# Mutations at the interface between a nanobody and a Lipo-like protein

The starting design is a 126-residue nanobody (VHH) that sits against a Lipo-like protein from Caulobacteraceae, mainly through its CDR2 and CDR3 loops. Structures and outcomes alike are computed rather than measured, with each mutation's effect inferred from a prediction of the interface.

Target sequence: MQPPAGTAEVTGSVIYRERIMLAPPGVVTVTLADTSPMDAPAKVIATQVISDVRAPPINFKLAYDPAKIIPNHTYSVSARIEVDGKLRFITDTHTPVITRGAPTHVEMIAVGVPQT

Starting design: EVQLVESGGGLVQAGDSLRLSCTASGRSVSDYLVAWFRQAPGKEREFVSVIYLALRRTDYADSVRGRFSISADSAKNTVYLQMNSLKPEDTAVYYCAVSELSLGIRFIRTGKGAHWGQGTQVTVSS

A model of the two together, with the target as the first chain:
């Protein structure tokens, strides 16, 4: 049994390439998940919800228990940006973190969701 | 919790067409990346096609590009795989899978973090 010495963090930022301010302000949800299981959904490890977001960059900090990290697993971060409860931007690439040589500080680019 | 049911498999002759369906319950197919995989006897499961409804994107394995077409009917909560010009090499169990939108199209090709249906058999005779 190994008690936690403290928390570790995945940190970074989320941007989008569109030169727009969010009005009304957006809500960004950043998720750290174990994406290793075959035949099972990703397991969410940590989530940060960031309110009152008007423009990038959106800085985030996701705390996790390093004692619970399995070295041969794949861990990923991802982000969603909603405005008025509707999805506006979303990451669309896999961003590995923590294990298998992946960093714990990352920059993510979210792409715009097509308008109706 | 999402449940996936594949249907539309069967025995056909080379050159025929067949349409597979993947119907979801519990959640909307537009909330996911929805992909088709297949597994031939004695082979590893391989990626066939993916649809990312939210971003209006699709992709295909090279072996099926130009012959297979993926589409969706949101009113029926169903994703289709239209398979034209079928070959004996297309014989396999076909599986539907869903994964989180934010992980992206390239990651679903690995099959990791996905939820799977039961599969439907497609057999193409010469």
């Amino acid at each position: 049994m190994q008690p936690p010495a403290g928390t570790a963090e995945v940190t970074g930022s989320v941007i989008y390439r569109e030169r727009i301010m969010l009005a009304p302000p957006g809500v960004v949800t950043v998720t750290l998940a174990d994406t290793s299981p075959m035949d099972a959904p990703a397991k969410v490890i940590a989530t940060q919800v960031i309110s009152d977001v008007r423009a990038p960059p959106i800085n985030f900090k996701l705390a996790y228990d390093p004692a619970k990290i399995i070295p041969n697993h794949t861990y990923s971060v991802s982000a969603r940006i909603e405005v008025d409860g509707k999805l506006r931007f979303i990451t669309d690439t896999h961003t590995p973190v923590i294990t298998r040589g992946a960093p714990t500080h990352v920059e993510m680019i979210a792409v715009g969701v097509p308008q109706t | 919790e999402v449940q996936l049911v594949e249907s539309g498999g069967g025995l056909v002759q080379a050159g025929d067409s067949l349409r597979l369906s993947c119907t979801a319950s519990g959640r909307s197919v537009s909330d996911y990346l929805v992909a088709w995989f297949r597994q031939a006897p004695g082979k590893e499961r391989e990626f066939v096609s993916v649809i990312y409804l939210a971003l209006r994107r699709t992709d295909y394995a090279d072996s099926v590009r130009g012959r297979f077409s993926i589409s969706a009917d949101s009113a029926k909560n169903t994703v289709y795989l239209q398979m034209n010009s079928l070959k004996p090499e297309d014989t396999a169990v076909y599986y539907c899978a869903v994964s989180e939108l934010s992980l992206g199209i390239r990651f679903i090709r690995t099959g990791k973090g996905a939820h799977w249906g039961q599969g439907t058999q497609v057999t193409v005779s010469s």

Numbering is sequential along each chain and follows no antibody scheme. In CDR2, Leu55 rests on target Val111 and Val113, Arg56 lies against target Pro114, and Arg57 forms a salt bridge with target Asp92. In CDR3, Leu101 and Ser102 cover target Ile90, while Leu103 and Phe107 meet target Thr35 and His94. Binder residues 112 to 114 follow the target loop from Pro37 to Ala42, whose Asp39 contacts framework Arg45 and Trp116.

## 1. G113W

With G113W in CDR3, predicted binding is much weaker than for the starting design. Gly113 makes main-chain hydrogen bonds with target Pro37 and Ala42, an approach probably too close to admit an indole ring. The variant cannot be placed reliably on the target, and the starting design stays.

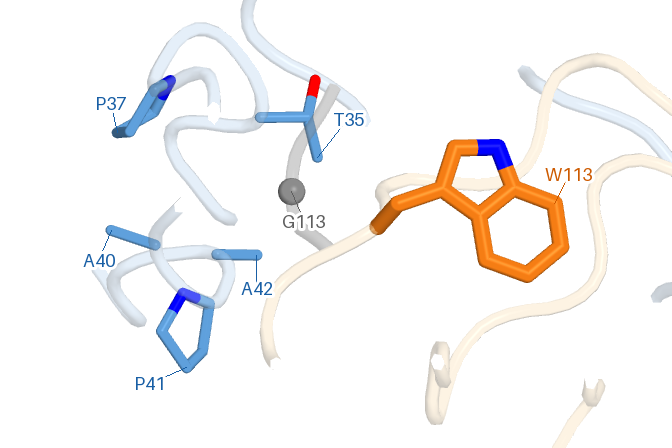
G113W laid onto the earlier pose near target Pro37 and Ala42, with the old residue gray, the new side chain orange and target residues blue. The close-ups each come from a single predicted structure, whose polar contacts are dashed; only those that persist from model to model count as bonds in the text.

## 2. R56N/R57T/K112F

The variant R56N/R57T/K112F ranks far lower than the starting design and is dropped. It replaces the CDR2 arginines that meet target Pro114 and Asp92, along with the CDR3 lysine that lies on target Met38. Threonine cannot preserve the salt bridge, but with no dependable binding geometry and several simultaneous changes, the cause remains open.

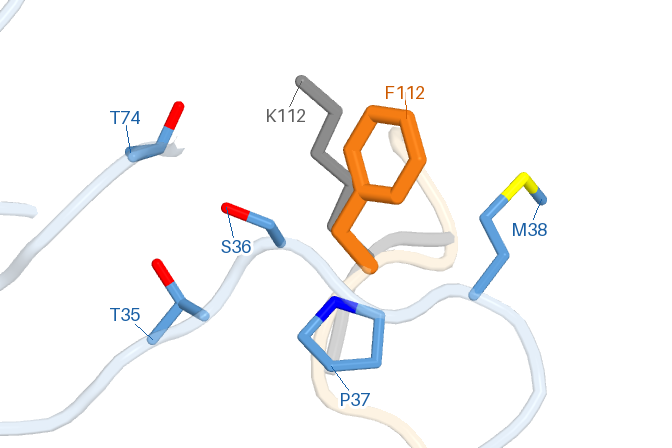
K112F beside target Thr35, Pro37 and Met38.

## 3. L55F

L55F in CDR2 strengthens predicted binding. Phenylalanine keeps leucine's contacts with target Val111 and Val113 and also reaches Ile90 and Asp92, so the larger ring may cover this mostly hydrophobic patch more fully. Nearby contacts shift: binder Tyr52 and Ala54 now touch the target, while Arg56 leaves target Pro114 and Ser102 loses its hydrogen bond to target Ser78. The mutation is carried forward.

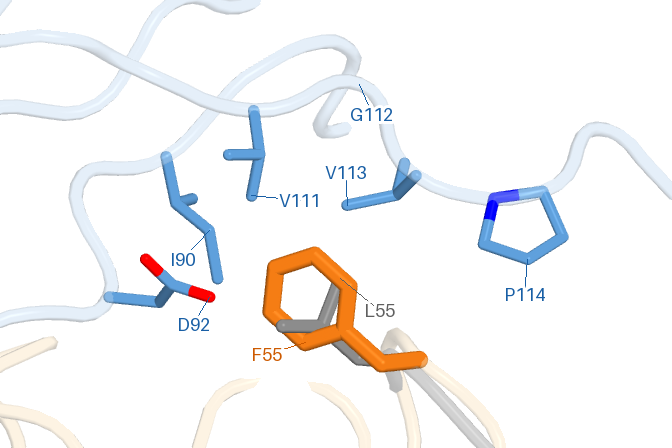
L55F among target Ile90, Asp92, Val111 and Val113.

## 4. K112Y

Adding K112Y in CDR3 makes predicted binding far weaker. The flexible, charged lysine, which lies against target Met38 in the starting design, gives way to a rigid ring that may fit this loop poorly. The predicted complex is too uncertain to show what tyrosine touches, and Lys112 is retained.

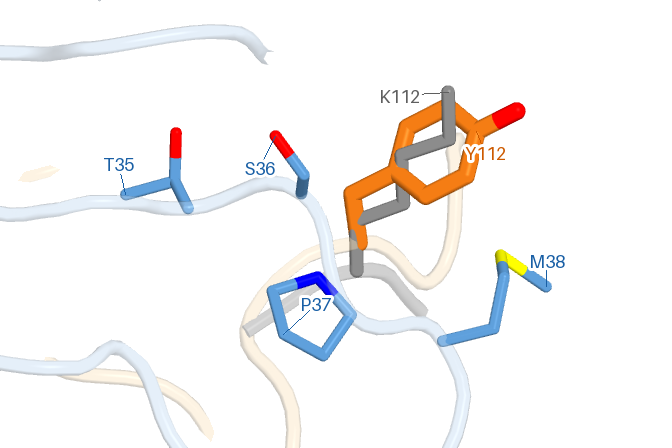
K112Y next to target Thr35, Ser36, Pro37 and Met38.

## 5. S102G

S102G ranks far higher than the best design so far and is kept. This CDR3 position gives up its packing against target Ile90 but preserves its backbone hydrogen bond to target Thr91. Binder Phe55 meanwhile leaves target Asp92 and gains Gly112 and Pro114. The serine had already lost its bond to target Ser78, and removing the side chain may let the loop settle closer or adopt a less strained conformation.

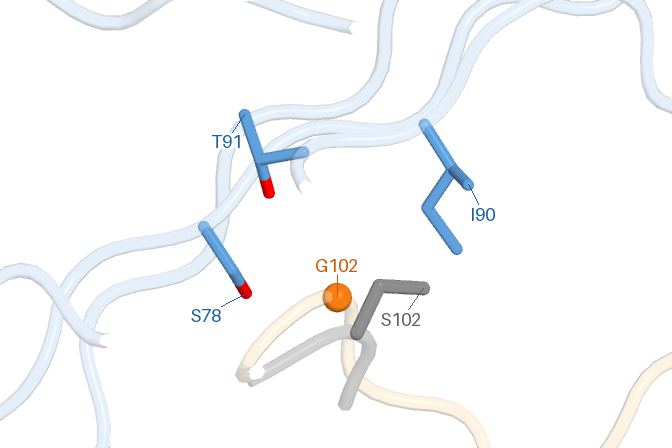
S102G with target Ser78, Ile90 and Thr91.

## 6. Y52H/A54R/F55L

Predicted binding is stronger with Y52H/A54R/F55L, all in CDR2. His52, like the tyrosine before it, only grazes the target. Arg54 lies on target Leu87, whereas alanine met Val113, and the restored Leu55 contacts target Ile90, Asp92, Val111 and Val113. In CDR3, Leu101 regains target Ile90 and Ile105 adds a backbone hydrogen bond to target Asp92.

The two loops may seat better together, though no single mutation can be credited, and the result does not show that leucine itself beats phenylalanine. All three mutations are carried forward.

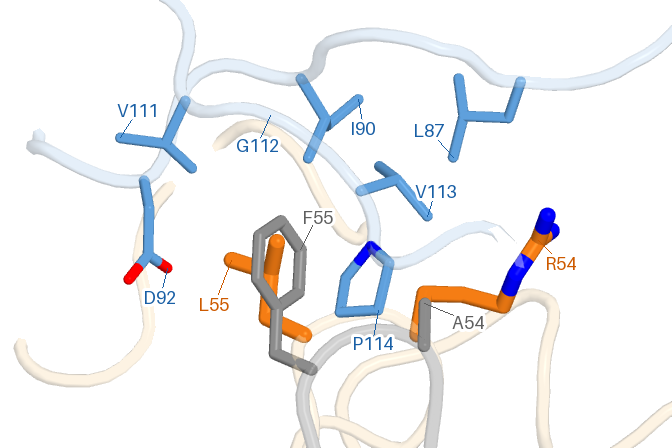
F55L and A54R near target Leu87, Ile90, Val111 and Val113.

## 7. G102F

G102F weakens predicted binding greatly. The new CDR3 ring touches target Ala33 and Ser78, but the backbone hydrogen bond to target Thr91 disappears, as do those from binder Leu103 to target His94 and from binder Ile105 to target Asp92. A bulky side chain here probably pushes the main chain away from its partners. Gly102 stays.

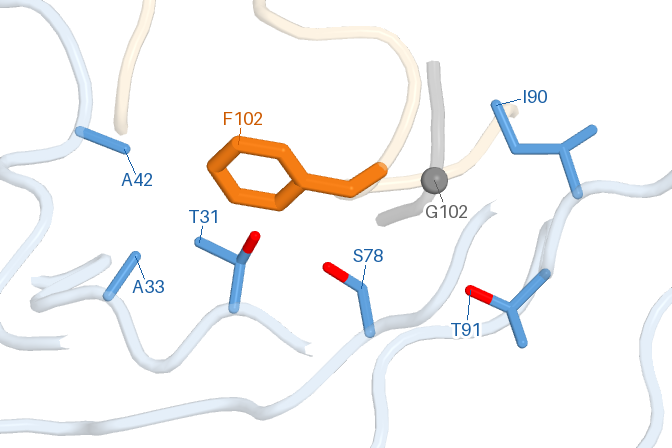
G102F with target Ala33, Ser78, Ile90 and Thr91.

## 8. G113A/A114Y

The CDR3 pair G113A/A114Y ranks higher and becomes the best design so far. Main-chain hydrogen bonding at position 113 moves from target Pro37 and Ala42 to Met38. Where Ala114 only brushed that loop, Tyr114 lies against target Asp39, Ala40 and Pro41. Binder Glu100 also engages target Pro41 and Ala42, although framework Trp116 loses its bond to target Met38. Aromatic rings often pack well against proline, which could explain the gain, but neither mutation is tested alone.

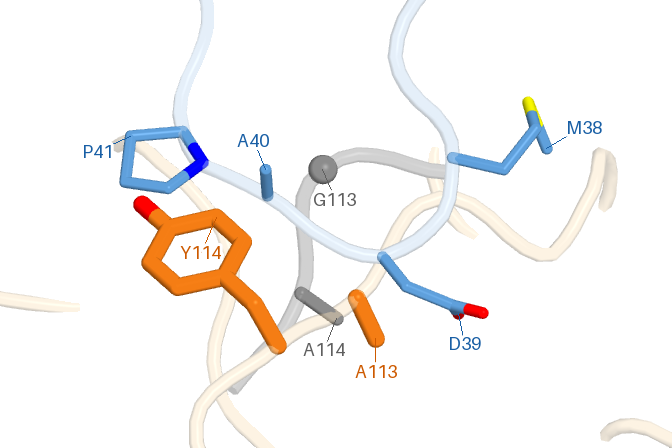
G113A/A114Y along target Met38 to Pro41, with the old binder laid onto the new pose.

## 9. G104D

Predicted binding is much weaker after G104D, which is discarded. Glycine at this CDR3 position skims target Asp92, Thr93 and His94. Aspartate presses against the latter two, and neighbouring binder Leu103 loses its main-chain hydrogen bond with target His94. The added side chain seems to displace the backbone, and partly burying a carboxylate may add to the cost.

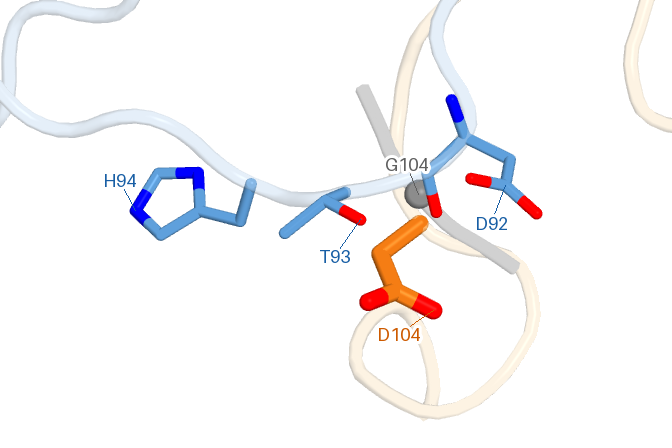
G104D beside target Asp92, Thr93 and His94.

## 10. L103N

L103N, also in CDR3, ranks far below the best design so far. Asparagine preserves the main-chain bond with target His94 but loses leucine's packing against target Thr35, and binder Ile105 no longer packs against target Asp92. The backbone bond alone appears insufficient without a nonpolar side chain to support it. Leu103 is retained.

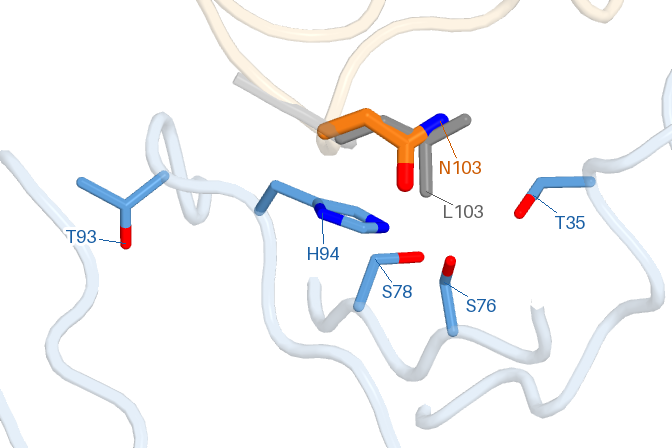
L103N near target Thr35, Ser76 and His94.

## 11. R54F/R57N/L101I

The combination R54F/R57N/L101I gives weaker predicted binding and is not kept. Phe54 still meets target Leu87 and adds Val113, which binder Leu55 now leaves, while Ile101 maintains the contact with target Ile90. Asn57 loses both the salt bridge to target Asp92 and the packing against target Val111. The missing charge pair is a plausible cause, although its effect is not isolated.

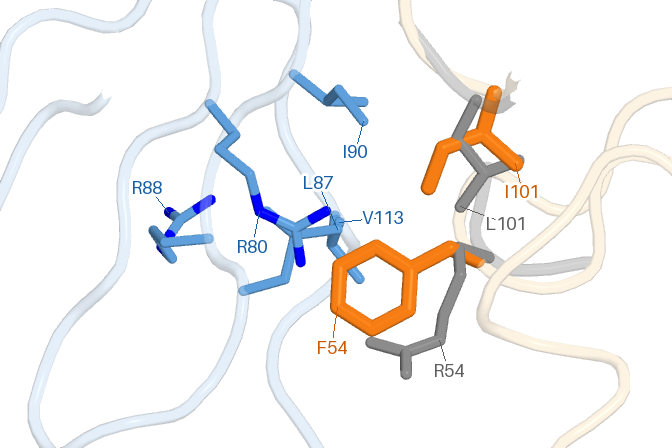
R54F and L101I with target Leu87, Ile90 and Val113.

## 12. E100V/G102E/F107Y

With E100V/G102E/F107Y in CDR3, the design ranks far lower. Glu102 gains a salt bridge to target Arg80, and Tyr107 adds hydrogen bonding to target Thr35. However, Val100 lacks glutamate's hold on target Pro41 and Ala42, and binder Ile105 loses its backbone bond and packing with target Asp92. The new polar contacts may not repay these losses or the added bulk at position 102. None of the mutations is carried forward.

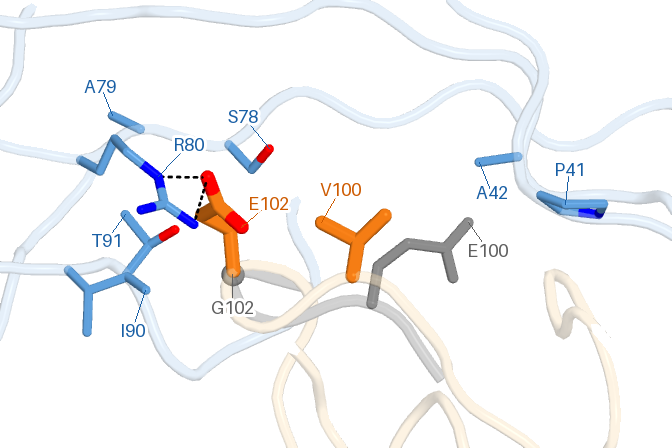
G102E and E100V with target Pro41, Ala42, Arg80 and Ile90.

## 13. L55I

L55I leaves predicted binding about the same. Isoleucine keeps this CDR2 position's contacts with target Asp92, Val111 and Val113 and gives up Ile90, suggesting that the patch tolerates hydrophobic side chains of different shapes. Leu55 stays.

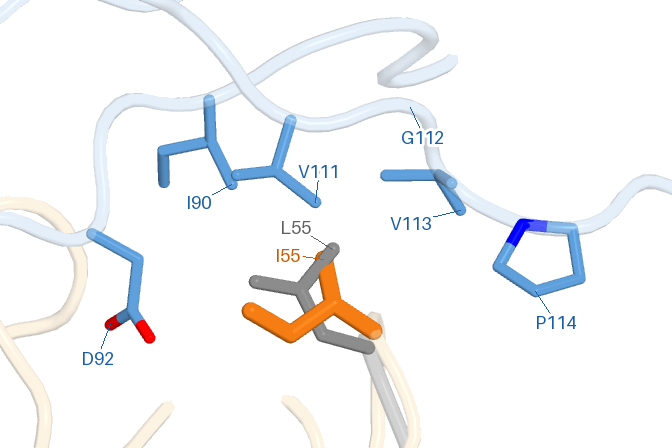
L55I among target Ile90, Asp92, Val111 and Val113.

## 14. E100D

E100D in CDR3 makes predicted binding far weaker. Glutamate lies against target Pro41 and Ala42 and hydrogen-bonds to the Ala42 backbone, whereas aspartate, one methylene shorter, hardly reaches Ala42. Binder Lys112 also loses its bond to the backbone of target Pro37. Because the charge is unchanged, reach is the likely requirement, and Glu100 is kept.

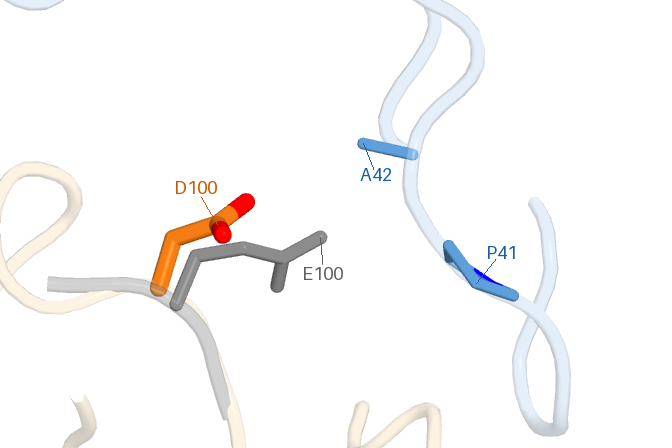
E100D beside target Pro41 and Ala42.

## 15. A113Y

The A113Y variant ranks much lower and is set aside. Alanine's main-chain hydrogen bond with target Met38 is lost, and tyrosine makes only glancing contact with target Met38 and Asp39. Neighbouring binder Lys112 trades a bond to target Ala40 for one to Thr35. As with tryptophan here, a large ring probably keeps CDR3 from lying close to the target loop.

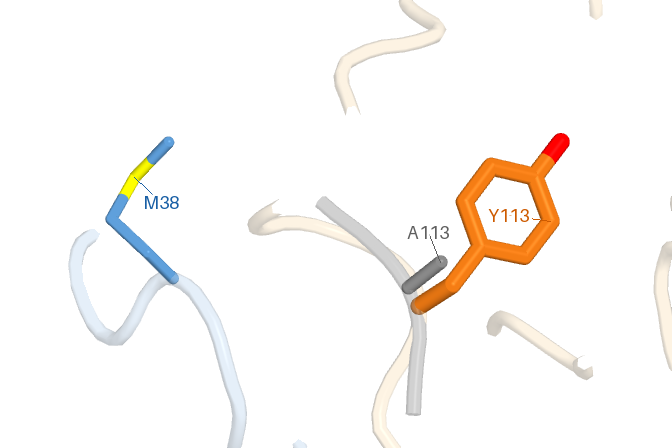
A113Y next to target Met38.

## The final design

The best design overall is variant 8, which ranks far higher than the start and has a confidently predicted interface. It carries Y52H/A54R/S102G/G113A/A114Y, with position 55 back at its original leucine.

Final sequence: EVQLVESGGGLVQAGDSLRLSCTASGRSVSDYLVAWFRQAPGKEREFVSVIHLRLRRTDYADSVRGRFSISADSAKNTVYLQMNSLKPEDTAVYYCAVSELGLGIRFIRTGKAYHWGQGTQVTVSS

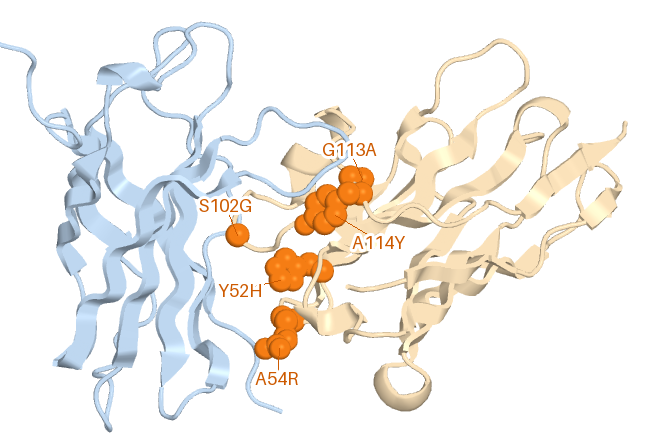
The whole final complex, with the target pale blue, the binder pale orange and side chains that differ from the start as orange spheres.

## What this target wants from a binder

The predictions favor a CDR3 backbone that lies close enough to hydrogen-bond with target Thr91, Asp92 and His94. That means glycine at binder positions 102 and 104, with a nonpolar Leu103 between them against target Thr35. Along the target loop from Pro37 to Ala42, they favor the reach of glutamate at binder position 100, lysine at 112 and a small residue at 113, where alanine does well in combination with Tyr114.

In CDR2, the predictions favor a hydrophobic residue at 55 over target Val111 and Val113, with leucine, isoleucine and phenylalanine all accommodated. Arg57 opposite target Asp92 looks worth keeping, though it is only ever replaced alongside other residues.

The changes to avoid are large aromatic rings at binder positions 102, 112 and 113, aspartate at 100 or 104, and asparagine at 103. New side-chain contacts tend to bring no predicted benefit when they cost CDR3 its backbone hydrogen bonds.